The target was retinol-binding protein 5 from Bos taurus.

Target sequence: PPNLTGYYRFVSQKNLEDYLQALNVNMALRKIALLLKPDKEIDQRGNHMTVKTLSTFRNYVLEFEVGVEFEEDLRTVDGRKCQTIVTWEEEQLVCVQKGEVPNRGWRLWLEEEMLYQEVTARDAVCQCVFRKVK

Starting nanobody (VHH), numbered sequentially along the chain: QVQLQESGGGLVQPGGSLRLSCAASGFTFKNYLMSWVRQAPGEGREWVSSILPRSDRPYYADSVKGRFTIARDNVKNTLYLLMDSLKSDDTAVYYCARHDLDTGEVSWGQGTQVTVSS

Computed backbone of the complex, before any changes:
């Protein structure tokens, strides 16, 4: 599988507010989120991965084993918990977050120096782009 | 019991200034994210500004950036919105809101009317 290890600086987002609305995040938090430009830091050691989303407001740290289902605590995002599994599909790291919200998950993949993330919830699809700097 | 009481609204001419206050009680004020949200007649609610707990880092909507200043006084448990260069588009009821980031619960004040008219 690809090696996603690196530090990535925010470039852009599209439809982030729609995604947050699909999660029922209140308006003030959605607006604050649109002003944050979080970095990503990924440490990949075999099947053990740590994916950090780092901002001046909050940090979110996800640590998992690829292919092993775990309980994900999303209280700082939308107040929920999910049964989450992350697997490789070809060159993409694919996450399914099973719980109350249908079609919740994300994909991460690297193309040259650019890390792409697609996050989904219900009918909403948000695309984020980051640039590798380390 | 959480209580939020706004004051300081009124009638002001375009280009004028107002200072809104929100007196807070019933919770540890400094620990909560606080916001100003406004609602013009016939419109939905529009987020205006927020201030982070503890650090007091402010965030502003593009429509008010450079004209409005949010501040809090953690000794007096009071949230402020300093409004300069007011425009007719700023006419609205302004609400103070407290956000519990752990539960997602939002507490609202009663609102204070701001009218910008010549």
């Amino acid at each position: 599988p690809p090696n996603l290890t690196g530090y990535y600086r925010f470039v852009s987002q599209k439809n982030l507010e729609d995604y947050l609305q699909a999660l029922n995040v209140n308006m003030a938090l959605r607006k604050i989120a649109l002003l944050l430009k979080p970095d990503k830091e990924i440490d990949q050691r075999g099947n053990h991965m740590t994916v950090k989303t780092l901002s001046t407001f909050r940090n979110y740290v996800l640590e998992f084993e690829v292919g092993v289902e775990f309980e994900e605590d999303l209280r700082t995002v939308d107040g929920r918990k999910c049964q989450t599994i992350v697997t490789w599909e070809e060159e993409q790291l694919v996450c399914v977050q099973k719980g109350e919200v249908p079609n919740r998950g994300w994909r991460l993949w690297l193309e040259e120096e650019m890390l792409y993330q697609e996050v989904t919830a219900r009918d909403a699809v948000c695309q984020c782009v980051f640039r590798k700097v380390k | 019991q959480v209580q939020l009481q706004e004051s300081g609204g009124g009638l002001v001419q375009p280009g004028g200034s107002l200072r809104l206050s929100c007196a807070a009680s019933g919770f540890t004020f400094k620990n909560y994210l606080m916001s100003w949200v406004r609602q013009a007649p016939g419109e939905g609610r529009e987020w205006v500004s927020s201030i982070l707990p503890r650090s007091d880092r402010p965030y502003y909507a593009d429509s008010v950036k450079g004209r409005f200043t949010i501040a809090r006084d953690n000794v007096k448990n009071t949230l402020y919105l300093l409004m300069d260069s007011l425009k007719s588009d700023d006419t609205a009821v302004y609400y103070c809101a407290r956000h519990d980031l752990d539960t997602g619960e939002v507490s609202w004040g009663q609102g204070t009317q701001v009218t910008v008219s010549s």

All structures described here, and all gains, losses and neutral effects, were computed rather than measured.

## Trial 1: Leu33→Thr and His99→Thr

The binder's Leu33, in CDR1, lay against target Ile32 and Phe57, while His99, in CDR3, grazed target Asn26 and Ala28. Changing both to threonine was flagged as probably binding far more loosely than the parent sequence, here the starting design. The variant could not be placed reliably on the target. Shortening the leucine may have removed hydrophobic packing, but the two effects could not be separated. Neither substitution was kept.

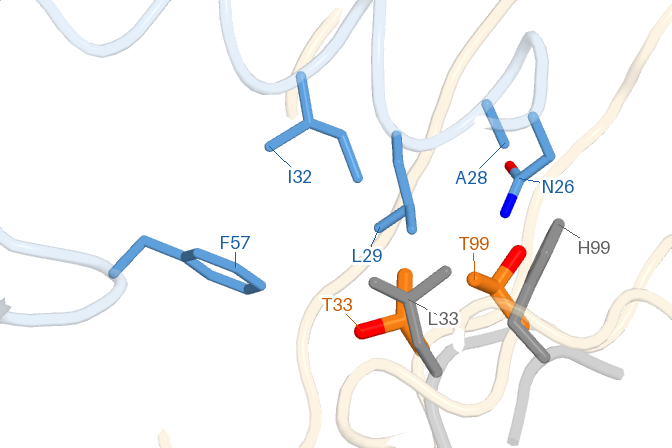
Leu33→Thr and His99→Thr, with old side chains in gray, new ones in orange, and target Asn26, Ala28, Leu29, Ile32 and Phe57 in blue. In every panel, a dashed line is a polar contact in that particular model; the discussion ignores those that don't recur across predictions.

## Trial 2: Arg57→Gln and His99→Tyr

Arg57, in CDR2, packed against target Thr56 and hydrogen-bonded to it; binder His99 lightly touched target Asn26 and Ala28. According to the structural model, the pair left binding about the same as the parent sequence's. Gln57 only brushed Thr56, whereas Tyr99 settled against Asn26 and Ala28, so a loss may have offset a gain. The parent sequence was retained.

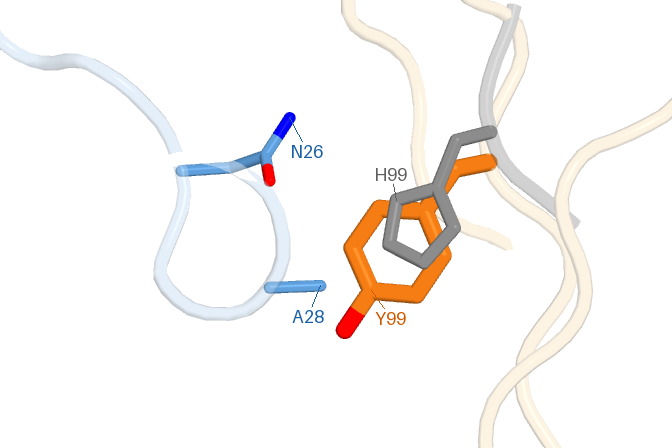
His99→Tyr beside target Asn26 and Ala28.

## Trial 3: Leu33→Tyr

Tyrosine replaced the CDR1 leucine that contacted target Ile32 and Phe57. Modeling suggested that this greatly loosened binding relative to the parent sequence. No dependable binding geometry emerged, perhaps because the large, hydroxyl-bearing ring fitted this hydrophobic patch poorly. Leu33 stayed.

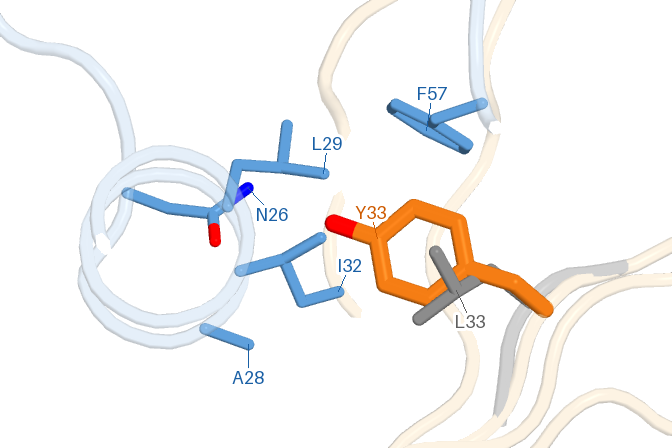
Leu33→Tyr laid onto the parent's pose, with target Asn26, Ala28, Leu29, Ile32 and Phe57.

## Trial 4: Ser50→Met and Leu101→Tyr

Ser50, in CDR2, touched target Ile32, and Leu101, in CDR3, rested on target Leu29, Phe57 and Arg58. The double substitution was flagged as probably much weaker in binding than the parent sequence. Its placement was too uncertain to assign contacts. Both side chains had grown, and either could have crowded the interface. Both were dropped.

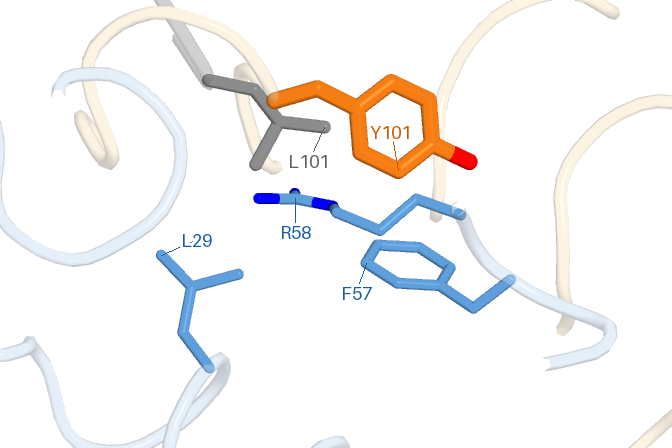
Leu101→Tyr with target Leu29, Phe57 and Arg58.

## Trial 5: Leu33→Gln

The binder leucine facing target Ile32 and Phe57 became glutamine. According to the model, binding fell far below that of the parent sequence, and no trustworthy complex was obtained. A polar amide was presumably a poor partner for two nonpolar side chains, since burying it costs hydrogen bonds to water. The substitution was discarded.

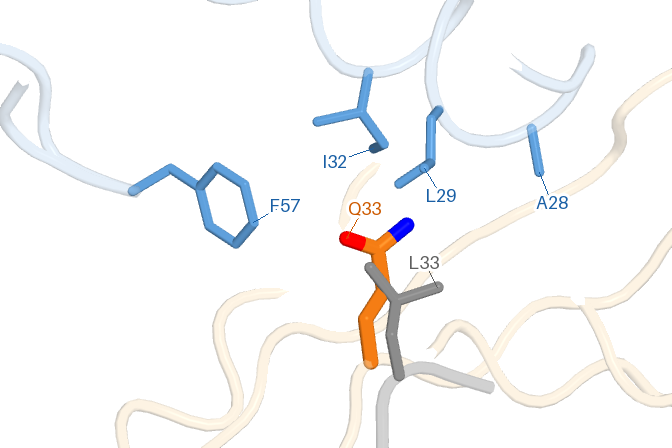
Leu33→Gln with target Ala28, Leu29, Ile32 and Phe57.

## Trial 6: His99→Leu

His99 of CDR3, in marginal contact with target Asn26 and Ala28, was changed alone to leucine. The prediction pointed to much looser binding than for the parent sequence, with no well-defined orientation on the target. The faint original contacts did not explain so large a loss. Given the tolerance of tyrosine in trial 2, the position may have preferred a flat side chain with a polar group. His99 was retained.

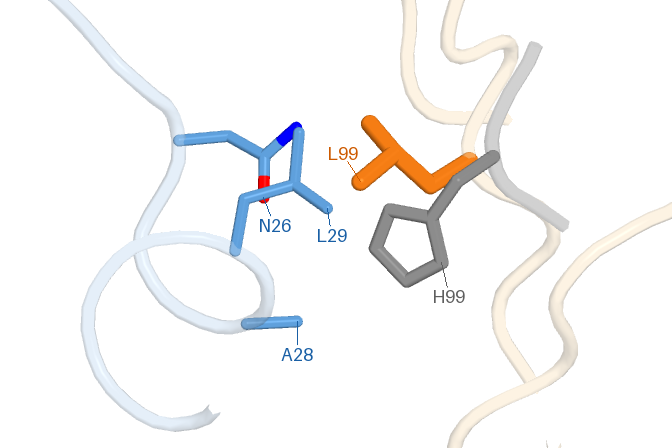
His99→Leu laid onto the parent's pose, with target Asn26, Ala28 and Leu29.

## Trial 7: Leu52→Phe

Leu52, in CDR2, leaned on target Phe57. The phenylalanine variant was flagged as likely to bind far more loosely than the parent sequence. Its contacts could not be established. Although aromatic rings can pack well together, this site may have lacked room for a second rigid ring. The parent sequence stood.

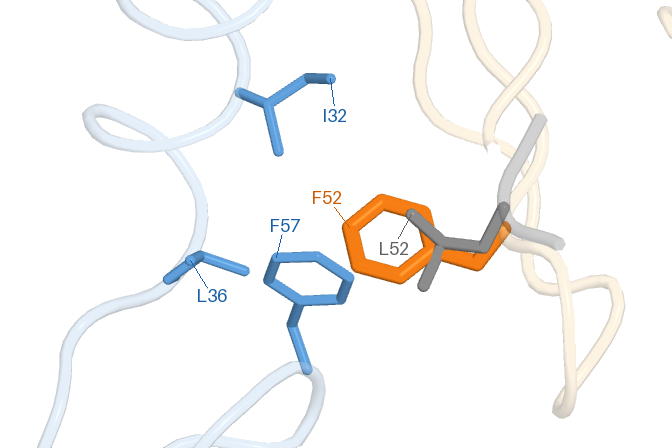
Leu52→Phe with target Ile32, Leu36 and Phe57.

## Trial 8: Asp56→Gly

Asp56, in the binder's CDR2, had no persistent contact with the target. According to the structural model, glycine left binding essentially at the level of the parent sequence. It made no lasting contact either, consistent with a position outside the interface, and was not carried forward.

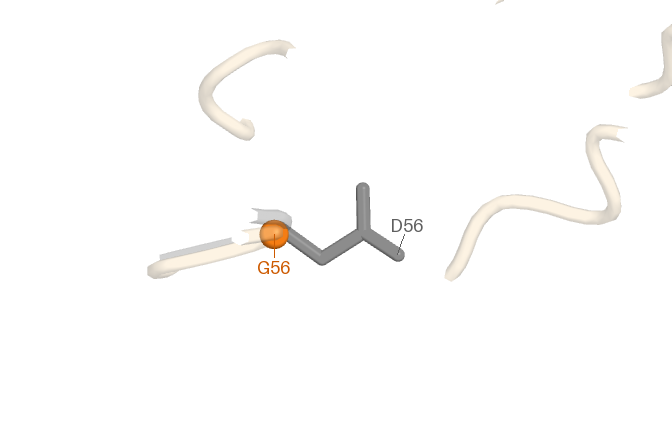
Asp56→Gly, with no target residue close enough to draw.

## Trial 9: Leu101→Trp

Tryptophan replaced the CDR3 leucine that met target Leu29, Phe57 and Arg58. The modeled complex suggested looser binding than with the parent sequence. Trp101 kept the same partners, while binder Pro53 gained contact with target Phe57 and binder Tyr59 lost target Leu36. The bulky indole may have nudged the rest of the interface into a poorer fit. Leu101 stayed.

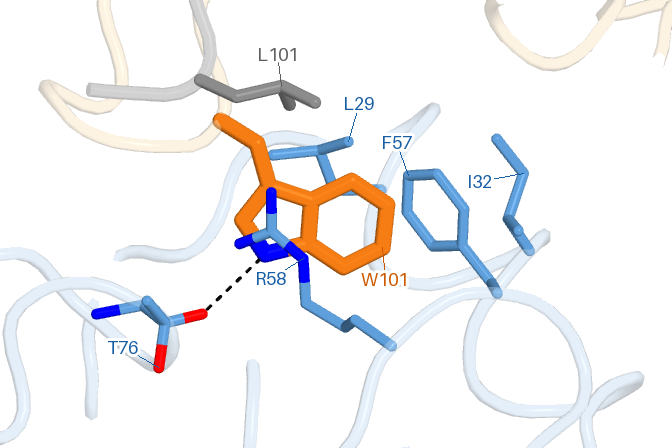
Leu101→Trp with target Leu29, Ile32, Phe57, Arg58 and Thr76.

## Trial 10: Val106→Thr

Val106, in CDR3, sat against target Asn26. The threonine variant was flagged as probably indistinguishable from the parent sequence. Thr106 only skimmed Asn26; binder His99 gained packing with target Ala28, and binder Leu33 lost target Phe57. Threonine's similarity in shape to valine may have kept the net effect small. It was not adopted.

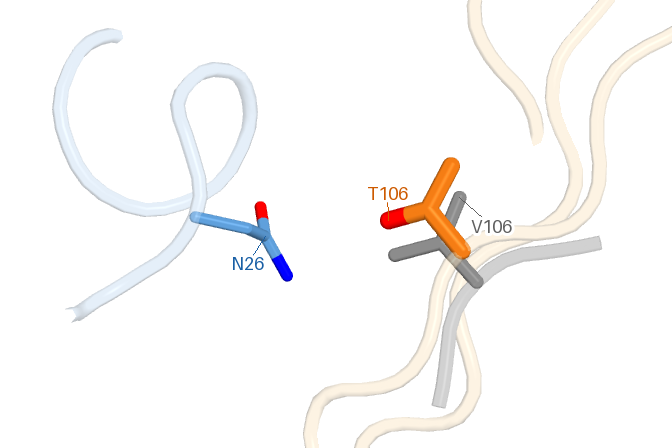
Val106→Thr beside target Asn26.

## Trial 11: His99→Asn and Val106→Glu

Both substitutions fell in CDR3, where His99 grazed target Asn26 and Ala28, and Val106 packed against Asn26. According to the structural model, the pair increased binding over the parent sequence.

The new side chains kept those contacts, and binder Gly104 gained a backbone hydrogen bond to target Asn26. Elsewhere, binder Leu33 lost target Phe57, and binder Arg57 lost its packing and hydrogen bond with target Thr56. Better seating of CDR3 at Asn26 may have outweighed these losses, though neither substitution could be credited alone. The variant became the parent sequence.

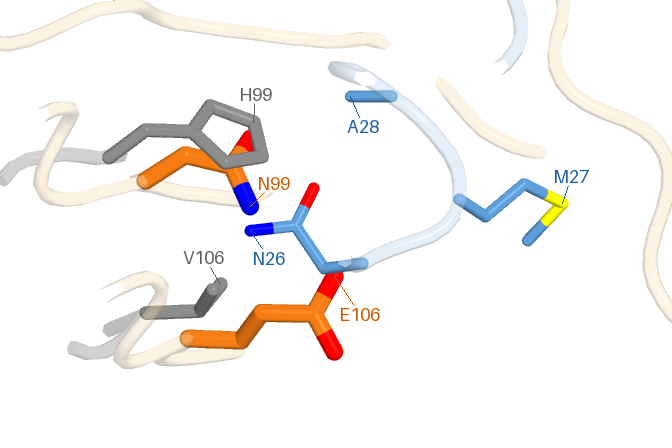
His99→Asn and Val106→Glu with target Asn26, Met27 and Ala28.

## Trial 12: Tyr59→Val

Tyr59, in CDR2, stretched across target Ile32, Leu35 and Leu36. The modeled complex suggested that valine loosened binding sharply versus the new parent sequence. Val59 scarcely reached Ile32 and Leu35 and missed Leu36. Binder Leu101 also lost a backbone hydrogen bond to target Arg58, and new contacts with target Leu29 and Asn26 did not compensate. Valine was probably too short to cover this hydrophobic surface, and Tyr59 was kept.

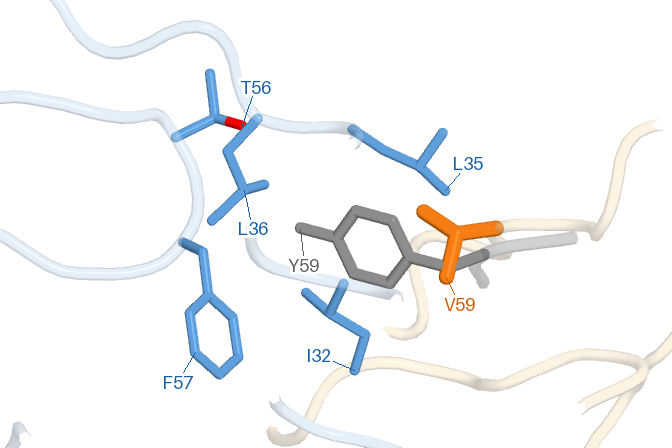
Tyr59→Val with target Ile32, Leu35, Leu36, Thr56 and Phe57.

## Trial 13: Ser50→Arg

Arginine replaced the small CDR2 serine next to target Ile32. This was flagged as probably loosening binding relative to the parent sequence. The binder shifted, with Arg50 lying against target Lys31 and Leu35, and framework Trp47 losing target Met27, Ala28 and Lys31. Despite some new packing elsewhere, the added bulk and the positive charge near Lys31 likely made the fit less favorable. Ser50 remained.

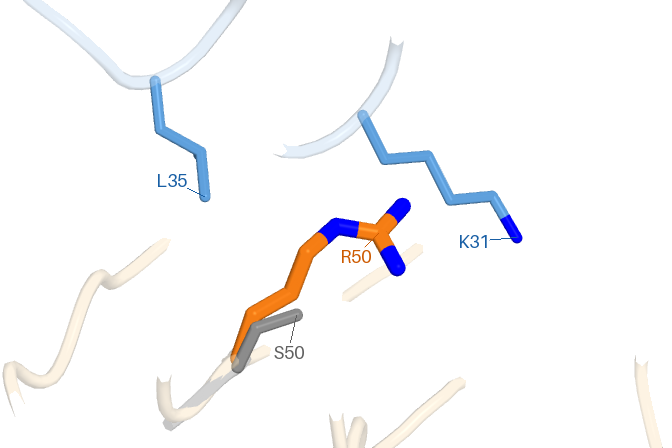
Ser50→Arg with target Lys31 and Leu35, the old binder laid onto the new pose.

## Trial 14: Gly104→His

Gly104, in CDR3, held target Asn26 through a backbone hydrogen bond. According to the structural model, histidine increased binding over the parent sequence. His104 preserved that bond, packed against target Val25, Leu29 and Asp78, and hydrogen-bonded to the backbone of target Val77. Binder Arg57 also regained contact with target Thr56. The imidazole ring, able both to pack and to hydrogen-bond, probably engaged surface that glycine could not reach. His104 joined the parent sequence.

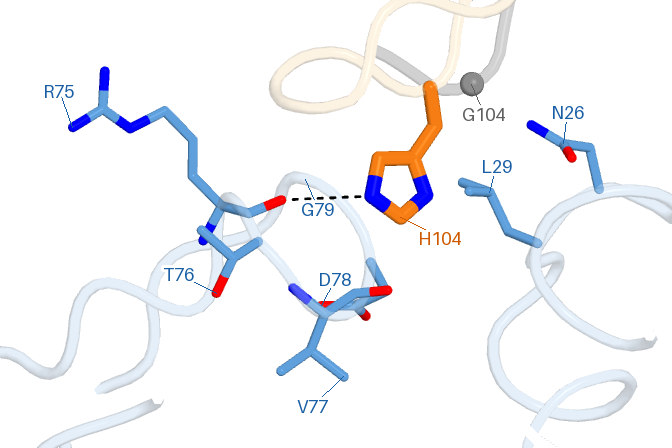
Gly104→His with target Asn26, Leu29 and Arg75 through Gly79.

## Trial 15: Leu52→Glu and Pro58→Thr

In CDR2, Leu52 touched target Phe57, while Pro58 had no stable target contact. The modeled complex suggested that the two substitutions together tightened binding versus the parent sequence.

Glu52 still lay against Phe57, presumably through its methylene groups, and Thr58 remained without a steady partner. Binder Arg57 gained a hydrogen bond to the backbone of target Thr56, while binder Trp47, Tyr59 and His104 lost target Leu35, Leu36 and Val25, respectively. Removing proline may have let the neighboring arginine reposition, but the individual contributions were unresolved. Both were carried forward.

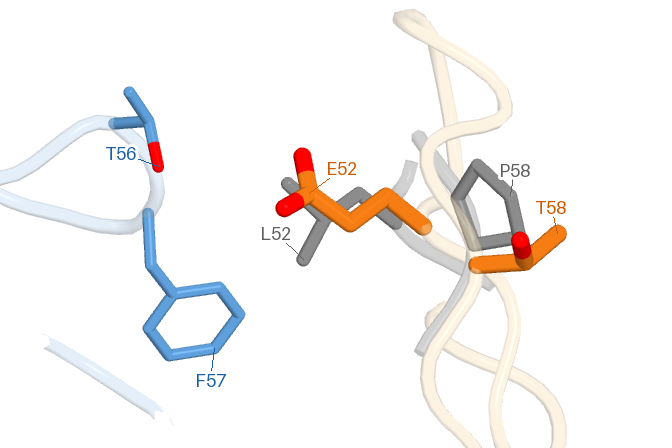
Leu52→Glu and Pro58→Thr with target Thr56 and Phe57.

## Trial 16: Leu33→Tyr

Tyrosine was tried in the updated background, where binder Leu33 contacted target Ile32 and Phe57. It was flagged as probably binding far more loosely than the parent sequence. This time Tyr33 visibly kept both partners, but binder Glu52 lost target Phe57 and binder Leu101 lost its backbone hydrogen bond to target Arg58. Binder His104 switched its hydrogen bond from the backbone of target Arg75 to that of Val77 and regained target Val25. The larger ring seemingly fitted only at its neighbors' expense, and it was not kept.

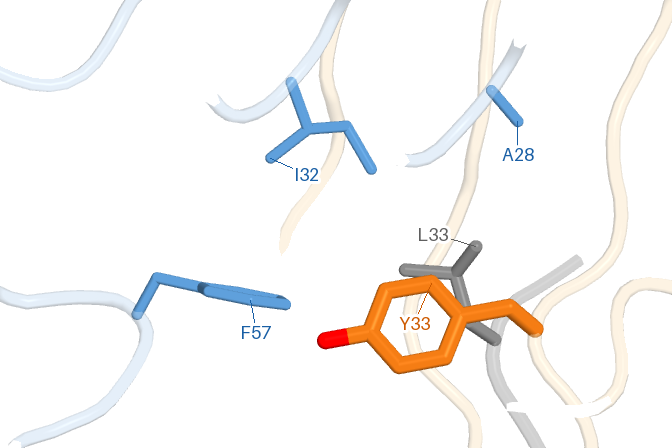
Leu33→Tyr with target Ala28, Ile32 and Phe57.

## Final design and target preferences

The best design carried Leu52→Glu, Pro58→Thr, His99→Asn, Gly104→His and Val106→Glu. It was predicted to bind far better than the starting nanobody, with a confidently modeled interface.

Final sequence: QVQLQESGGGLVQPGGSLRLSCAASGFTFKNYLMSWVRQAPGEGREWVSSIEPRSDRTYYADSVKGRFTIARDNVKNTLYLLMDSLKSDDTAVYYCARNDLDTHEESWGQGTQVTVSS

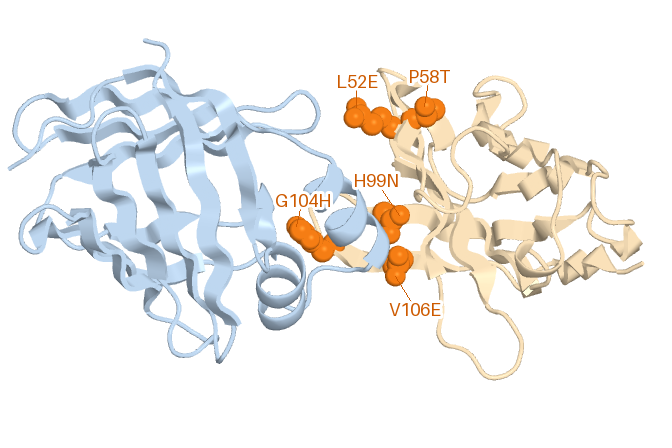
The final complex, with the target in pale blue, the binder in pale orange and the side chains that differ from the start as orange spheres.

The predictions favored close, largely hydrophobic packing on the target's Met27–Leu35 helix and loop residue Phe57. On the binder, this meant a medium-sized aliphatic Leu33 against Ile32 and Phe57, a small Ser50 beside Ile32, and an aromatic Tyr59 spanning Ile32, Leu35 and Phe57. Binder Leu101 also met Phe57 and made a backbone hydrogen bond to target Arg58. Framework Trp47, never varied, covered target Met27, Ala28 and Lys31.

Around that core, the predictions favored polar residues. Binder His104, the only substitution to bring a gain alone, linked target Asn26 with the Arg75–Asp78 segment. Binder Asn99 and Glu106 were favored as a pair near Asn26. So were Glu52 and Thr58 in CDR2, where Arg57 hydrogen-bonded to the backbone of target Thr56.

The predictions argued against larger aromatic rings at binder positions 33, 52 and 101, a polar amide at 33, a short side chain at 59, leucine at 99, and a bulky positive residue at 50, close to target Lys31.